A nanobody against an archaeal peroxiredoxin

The starting design was a 115-residue nanobody directed at a peroxiredoxin from Archaea. Numbering runs sequentially along each chain, without an antibody scheme.

Target: MEKLGIFVTTDKYFDHVVELAKSAKRANKEVEVFLTAQGVLNVKNPRFKELLDVANVSLCEVGYKRYVGEGLDKLEKEESPVEGLTYKDFATQGKNAEILTEVDRYVVF

Starting nanobody: EVQLVESGGGLVQAGESLRLSCAASGSVSINNLVGWYRQPPGKQREGVAAIFPFGFIWYAESVKGRFAISKANAKNTVYLQMNSLRPEDTAVYYCKVTTIDGSYWGQGTQVTVSS

Computed backbone of the complex, before any changes:
Amino acid sequence: MEKLGIFVTTDKYFDHVVELAKSAKRANKEVEVFLTAQGVLNVKNPRFKELLDVANVSLCEVGYKRYVGEGLDKLEKEESPVEGLTYKDFATQGKNAEILTEVDRYVVF
Amino acid sequence: EVQLVESGGGLVQAGESLRLSCAASGSVSINNLVGWYRQPPGKQREGVAAIFPFGFIWYAESVKGRFAISKANAKNTVYLQMNSLRPEDTAVYYCKVTTIDGSYWGQGTQVTVSS
Repeated sequence: MEKLGIFVTTDKYFDHVVELAKSAKRANKEVEVFLTAQGVLNVKNPRFKELLDVANVSLCEVGYKRYVGEGLDKLEKEESPVEGLTYKDFATQGKNAEILTEVDRYVVF
Repeated sequence: EVQLVESGGGLVQAGESLRLSCAASGSVSINNLVGWYRQPPGKQREGVAAIFPFGFIWYAESVKGRFAISKANAKNTVYLQMNSLRPEDTAVYYCKVTTIDGSYWGQGTQVTVSS
């Protein structure tokens, strides 16, 4: 199965991210989305659930603490403060980058 | 047609250094996700190092502190400096460029590290 990697660095253009992921899923591609820097703010976007339906989503924990900063007591307990994600989706940037080195196609927002 | 050409492999002794180069054709730009991968004898291909478009650099744990990936945009070329080589670094080394349009692989260059 072909893998599409989407690296999201901004809270802008999230509608494009969701539509690309949906299109890729309809084309029978596996979609890996990594949210970093200000891209972590997209967990608060009303359309975030739509992305979860069609993609594997992870995010930089450091970025989350810096830009969102909510539910940090849950992170200390190895729990997710974001509905639809688990603690292991809060990875270091290095761990998430490792996943993206194995994709067949790659785009950055 | 050949779009990525690796060079710089060879036979070296443990502790020595090698520098690999990957020259990309003008139709394939290194202003994408670029990386080095290796296939040890009898094993699956594994990632070694990568540069992302924003300059973020990833290394496999086994090579951190010994290997350095870099690129020269003007030459459309990616490099891998391999220091303090060990016998377990023996592999065919490949460069890869990943774009929205697909992935491009080189033909590979053999690196052999003897004791």

The nanobody's CDR2 laid Phe52, Pro53, Phe54, Phe56 and Trp58 over a target surface made of the helix around Ala97 to Thr101 and strand residues Phe7, Tyr106 and Val108. Its CDR3 ran along the target's Val103 to Val107, largely through backbone hydrogen bonds. All structures here were computed, and every statement about binding is a prediction from a modeled interface, not a measurement. Each round mutated the parent, the best nanobody so far.

Round 1 put asparagine in place of Trp58 and isoleucine in place of Thr98, giving a far poorer predicted binder. Trp58 had covered the target's Gly94, Ala97, Glu98 and Thr101, while Thr98 lay against its Val103 to Tyr106. The variant had no reliable pose, perhaps because asparagine offers so little surface.

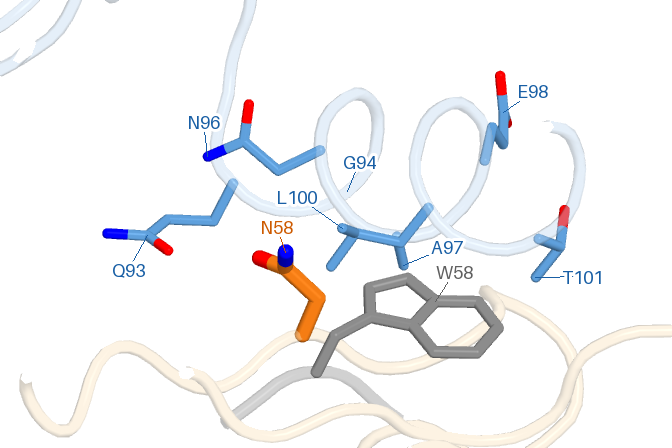
Asparagine in place of Trp58 near target Gly94, Ala97, Glu98 and Thr101, with the old side chain gray, the new orange and target residues blue. Dashes in these pictures mark polar contacts in a single prediction; the text counts only contacts that most of the models share.

In round 2, glutamine in place of Phe56 with isoleucine in place of Thr98 was expected to hurt. Phe56 had rested on the target's Gln93 and Ala97. Placement was again uncertain, but the pair traded away an aromatic ring and a hydroxyl, and either could have mattered.

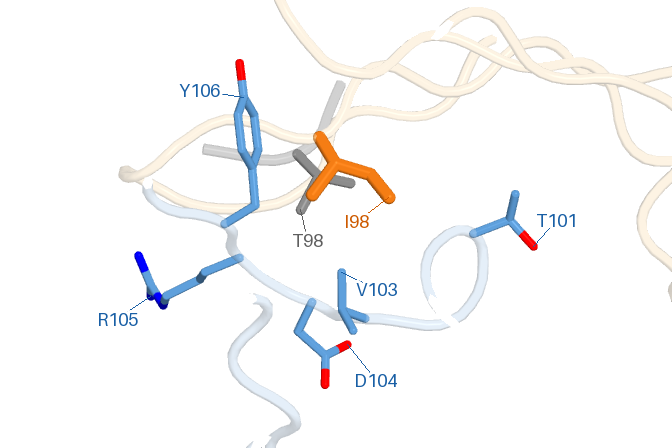
Isoleucine in place of Thr98, with target Val103 to Tyr106.

Round 3, with glutamate in place of Trp58 and alanine in place of Thr98, was predicted to destabilize the complex greatly. No dependable pose emerged. Both side chains shrank, and the new negative charge may have suited the target's nearby Glu98 poorly.

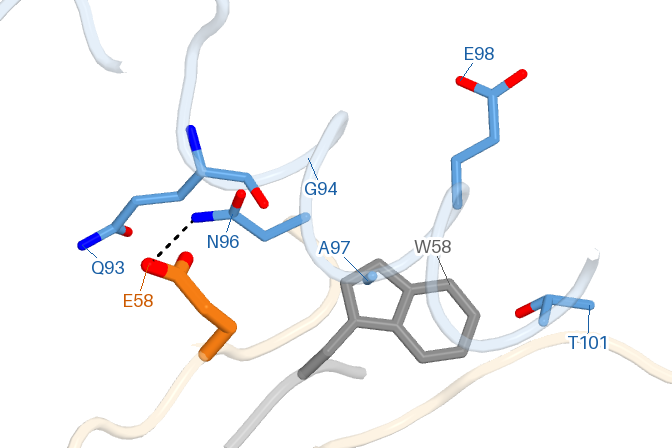
Glutamate in place of Trp58, with target Ala97, Glu98 and Thr101.

Tryptophan in place of Leu33 and threonine in place of Ser103 made round 4 a much poorer predicted binder. CDR1's Leu33 had touched the target's Tyr106, and Ser103 had hydrogen-bonded to the backbone of its Asp104. Added bulk might have crowded either site, though the model was too uncertain to say.

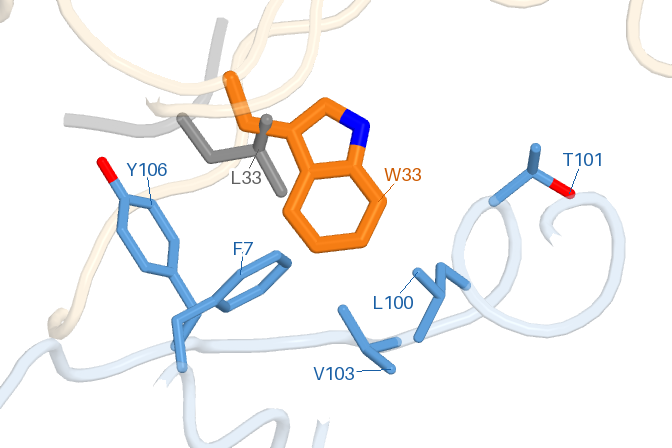
Tryptophan in place of Leu33, with target Phe7, Leu100 and Tyr106.

Round 5 tried tyrosine in place of Leu33 and methionine in place of Thr98, which was expected to hurt badly. Both old residues had met the target's Tyr106. Their longer replacements may have competed for room, but no trustworthy pose showed this.

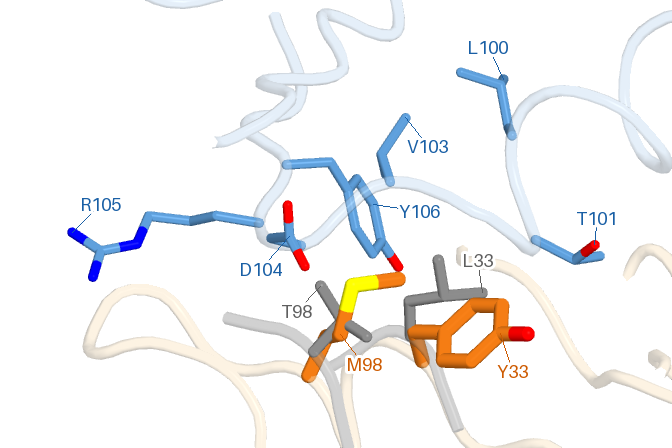
Tyrosine in place of Leu33 and methionine in place of Thr98, with target Val103 to Tyr106.

Round 6 introduced tryptophan in place of Phe52 and lysine in place of Phe56, and was predicted to destabilize the complex strongly. Phe52 had sat against the target's Ala97, Leu100 and Tyr106. The variant could not be placed reliably; a wider ring and a charge may each have disturbed this nonpolar packing.

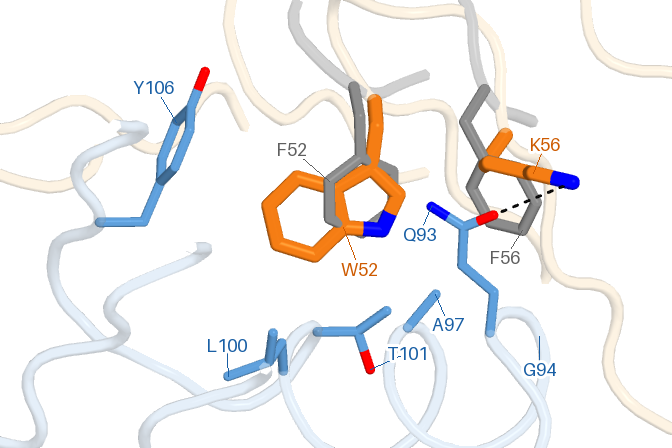
Tryptophan in place of Phe52 and lysine in place of Phe56, with target Gln93, Ala97, Leu100 and Tyr106.

A far poorer predicted binder came from round 7, with tyrosine in place of Phe52 and glutamine in place of Thr99. Thr99 had paired its backbone with the target's Tyr106, a bond glutamine could also make in principle. Without a settled pose, the loss went unexplained.

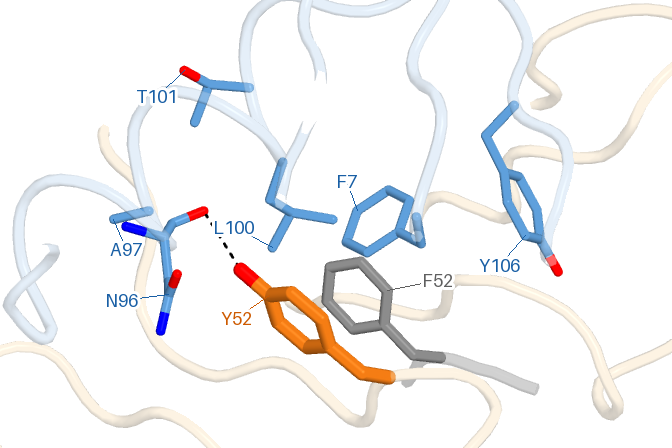
Tyrosine in place of Phe52, with target Ala97, Leu100 and Tyr106.

In round 8, isoleucine in place of Thr98 and histidine in place of Ser103 were expected to hurt considerably. Both small hydroxyl residues had lain against the target's Asp104. The pose became uncertain, possibly because this close approach left little space for larger groups.

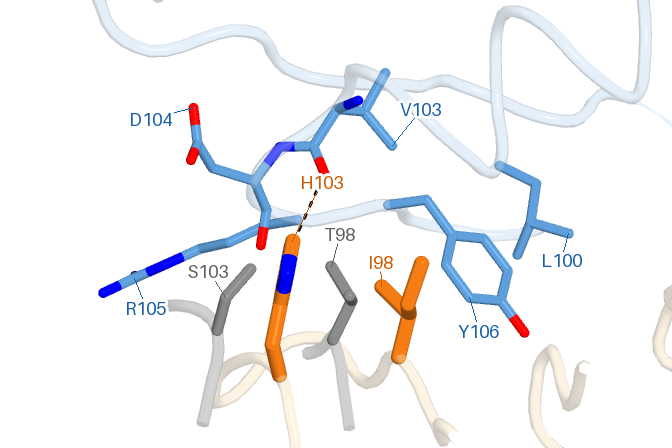
Isoleucine in place of Thr98 and histidine in place of Ser103, with target Val103 to Tyr106.

Round 9 put valine in place of Ile30 and arginine in place of Asp101, giving a better predicted binder and a new parent. Position 30 made no lasting target contact in either form, and position 101 kept its backbone hydrogen bond to the target's Arg105. Elsewhere, the nanobody's Asn32 gained a hydrogen bond to target Tyr106, and its Ala50 and Phe52 reached target Thr101, while CDR2 lost some packing on target Gln93, Gly94 and Ala97. The binder seems to have shifted, though neither mutation's own contacts explained why.

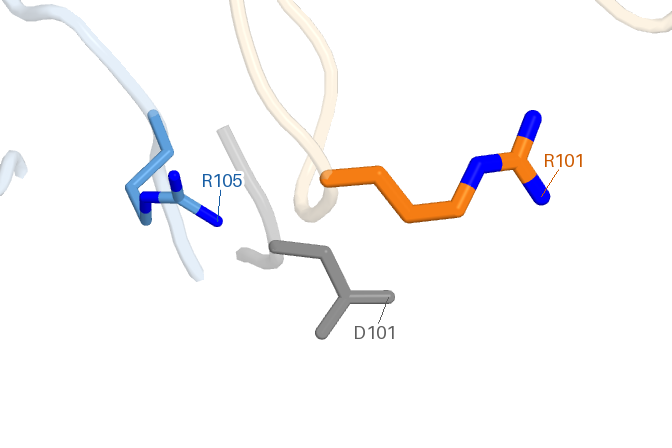
Arginine in place of Asp101, with target Arg105.

Round 10, with asparagine in place of Trp58 and glutamate in place of Arg101, was predicted to destabilize the complex severely. In this parent, Trp58 both packed on the target's helix and hydrogen-bonded to the backbone of its Gly94. As in round 1, no credible pose remained.

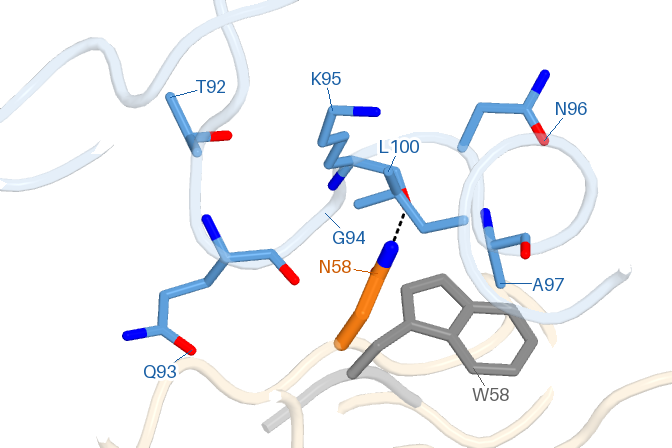
Asparagine in place of Trp58, with target Gln93, Gly94 and Ala97.

Methionine in place of Phe52 and alanine in place of Phe54 were expected to hurt greatly in round 11. Met52 still reached the target's Phe7 and Leu100, but Ala54 gave up the old ring's packing on target Phe7, Phe34 and Thr36. The nanobody's Asn32 also left target Tyr106. CDR3 regained backbone bonds to that tyrosine, apparently too little compensation.

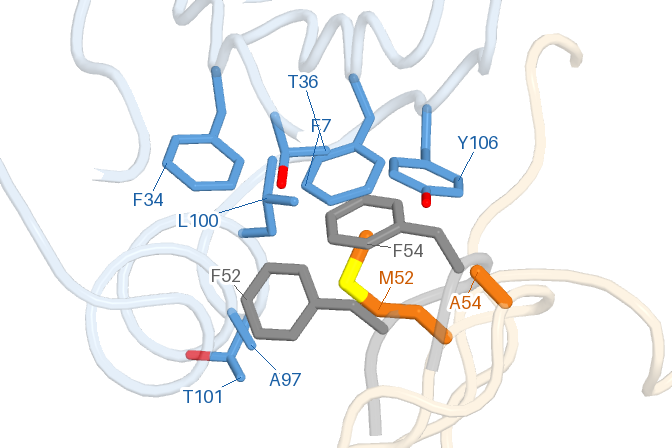
Methionine in place of Phe52 and alanine in place of Phe54, with target Phe7, Phe34, Thr36 and Leu100.

Round 12 combined tyrosine in place of Phe52 with arginine in place of Pro53 and yielded a much poorer predicted binder. Pro53 had leaned on the target's Tyr106. The placement was doubtful, and losing proline's rigidity may have loosened CDR2.

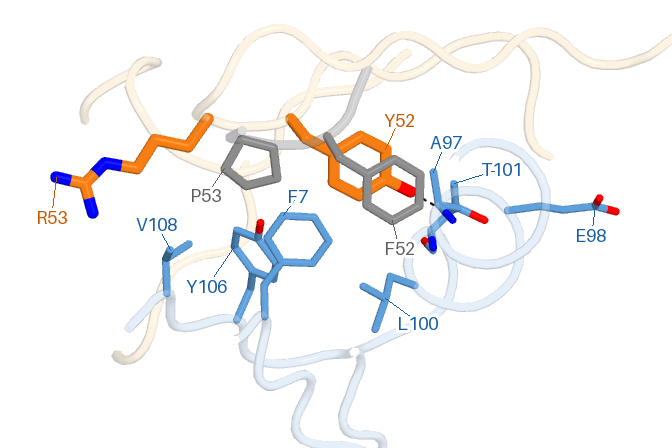
Tyrosine in place of Phe52 and arginine in place of Pro53, with target Phe7, Leu100 and Tyr106.

In round 13, histidine in place of Trp58 and isoleucine in place of Thr99 were predicted to destabilize the complex markedly. Thr99 had only grazed the target's Asp104 to Tyr106. Although no firm pose emerged, the loss of tryptophan's broad cover on the helix seemed the likelier cause.

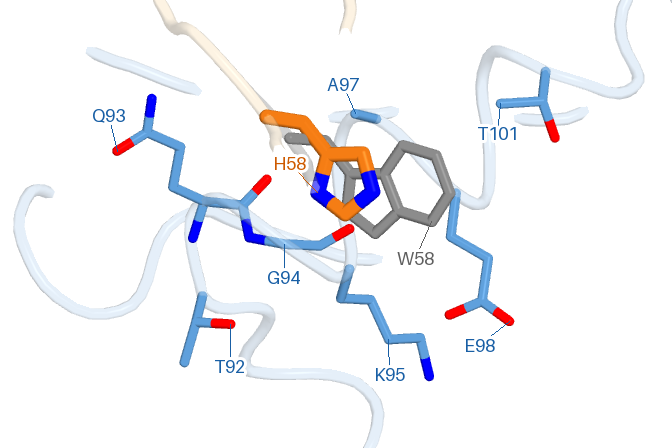
Histidine in place of Trp58, with target Gly94, Ala97, Glu98 and Thr101.

Round 14 put tyrosine in place of both Phe52 and Trp58, and was expected to hurt badly. Tyr52 hydrogen-bonded to the backbone of the target's Asn96 and Ala97 but lost its Thr101. Tyr58 held only target Ala97, giving up Glu98, Thr101 and the bond to Gly94. New polar bonds apparently could not repay the lost packing.

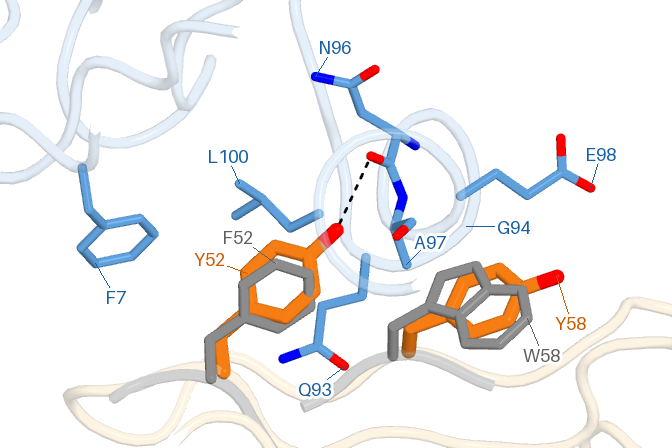
Tyrosine in place of Phe52 and Trp58, with target Gly94, Asn96, Ala97 and Leu100.

Tyrosine in place of Lys96 and glutamine in place of Thr99 made round 15 a far poorer predicted binder, with no convincing pose. Lys96 had only brushed the target's Thr101 to Val103 in the parent, and Thr99 was also loosely engaged, so the contacts explained little.

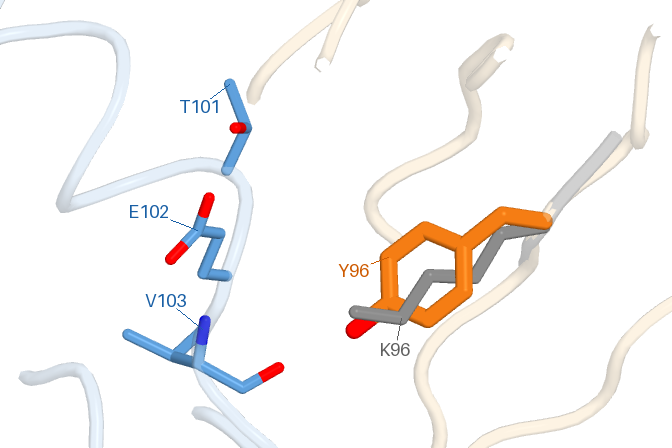
Tyrosine in place of Lys96, laid onto the parent's pose, with target Thr101, Glu102 and Val103.

Round 16 tried methionine in place of Phe56 and glutamate in place of Arg101, which was predicted to destabilize the complex. Phe56 had skimmed the target's Ala97, whereas Met56 packed on its Thr36. Glu101 kept the backbone bond to target Arg105. CDR3 lay closer to target Tyr106, but the Asn32 and Ala50 contacts gained in round 9 vanished, hinting that an acid at nanobody position 101 favored the earlier seating.

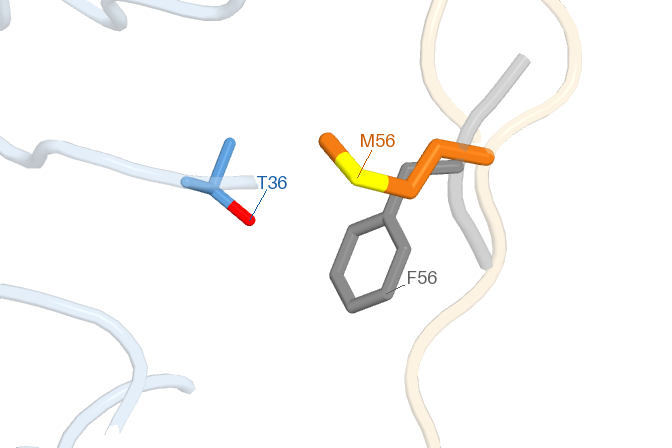
Methionine in place of Phe56, with the parent laid onto the new pose, near target Thr36.

In round 17, aspartate in place of Asn31 and phenylalanine in place of Leu33 were expected to help, and the variant became the parent. Position 31 stayed at the fringe of the target's Tyr106. Leu33 had packed only on that tyrosine, but Phe33 also reached target Phe7, Leu100, Thr101 and Val103, and the nanobody's Pro53 gained target Phe7. The ring plausibly filled a nonpolar hollow less suited to tryptophan's bulk or tyrosine's hydroxyl, although none was tested alone.

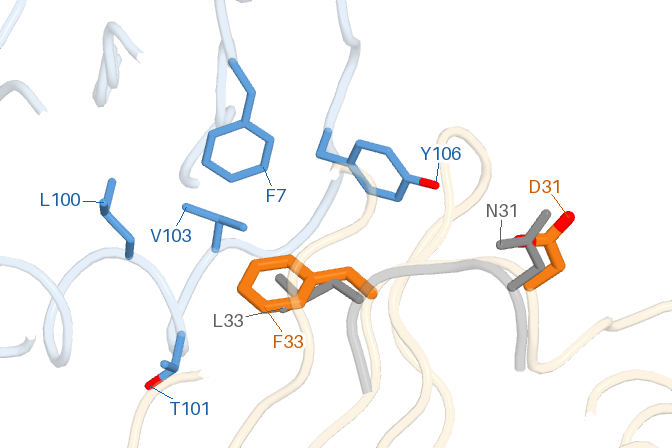
Aspartate in place of Asn31 and phenylalanine in place of Leu33, with target Phe7, Leu100, Val103 and Tyr106.

Round 18, with tryptophan in place of both Phe52 and Pro53, gave a much poorer predicted binder. The old residues had together covered the target's Phe7, Leu100, Thr101, Tyr106 and Val108. No reliable pose was found, perhaps because the large rings overfilled an occupied site.

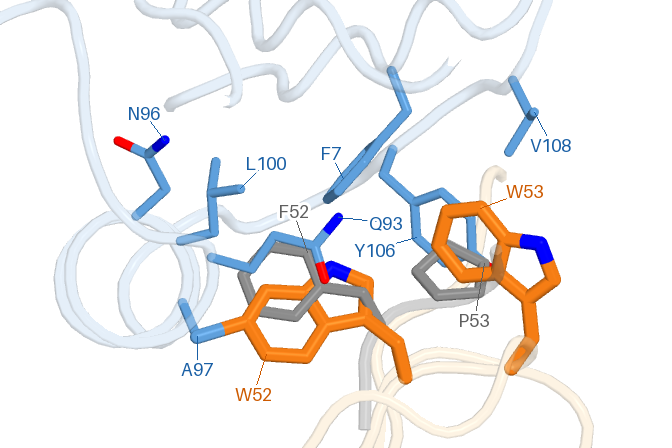
Tryptophan in place of Phe52 and Pro53, with target Phe7, Leu100, Tyr106 and Val108.

Round 19 put methionine in place of Phe56 and threonine in place of Ile100, was predicted to stabilize the complex, and was kept. Position 56 moved from the target's Gln93 to its Phe34, a suitable partner for flexible, nonpolar methionine. Thr100 packed on target Tyr106, giving up isoleucine's contact with Val107 and backbone bond to Arg105. Since Met56 had also appeared in round 16, its value may depend on the surrounding mutations.

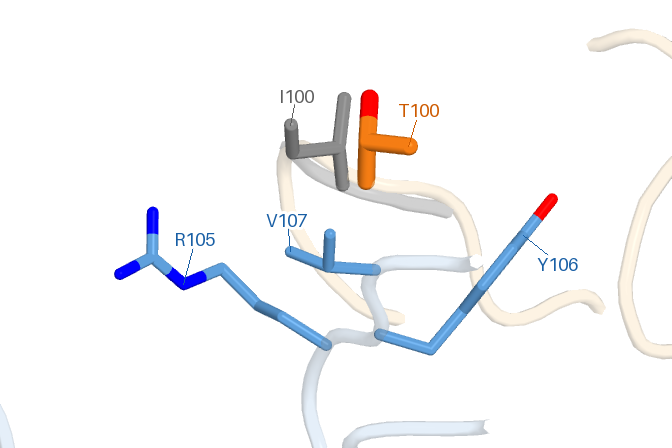
Threonine in place of Ile100, with target Arg105, Tyr106 and Val107.

That variant was the best overall, a far better predicted binder than the start, with a confidently modeled interface. It carried Val30, Asp31, Phe33, Met56, Thr100 and Arg101.

Final nanobody: EVQLVESGGGLVQAGESLRLSCAASGSVSVDNFVGWYRQPPGKQREGVAAIFPFGMIWYAESVKGRFAISKANAKNTVYLQMNSLRPEDTAVYYCKVTTTRGSYWGQGTQVTVSS

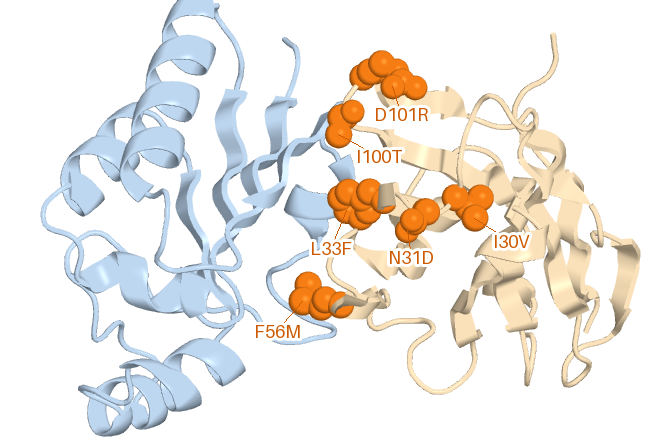
The final complex, with the target pale blue, the nanobody pale orange and the mutated side chains as orange spheres.

The predictions favored close nonpolar packing on the target's Phe7, Leu100, Thr101 and Tyr106, supplied by phenylalanines at nanobody positions 33 and 52 and proline at 53. They favored Phe54 and Met56 against the target's Phe34, and the broad ring of Trp58 on its helix. The target's Val103 to Tyr106 suited polar partners: the nanobody's Asn32, Lys96 and Ser103 for hydrogen bonds, and small threonines at 98 and 100 for packing. Arginine fared better than an acid at nanobody position 101.

The predictions disfavored shrinking Trp58 or Phe54, tyrosine or tryptophan at 33 or 52, and replacing Pro53, Thr98 or Ser103. Because mutations always came in pairs, these preferences remain inferences, best supported where different pairings agreed, as at nanobody positions 52, 58 and 98.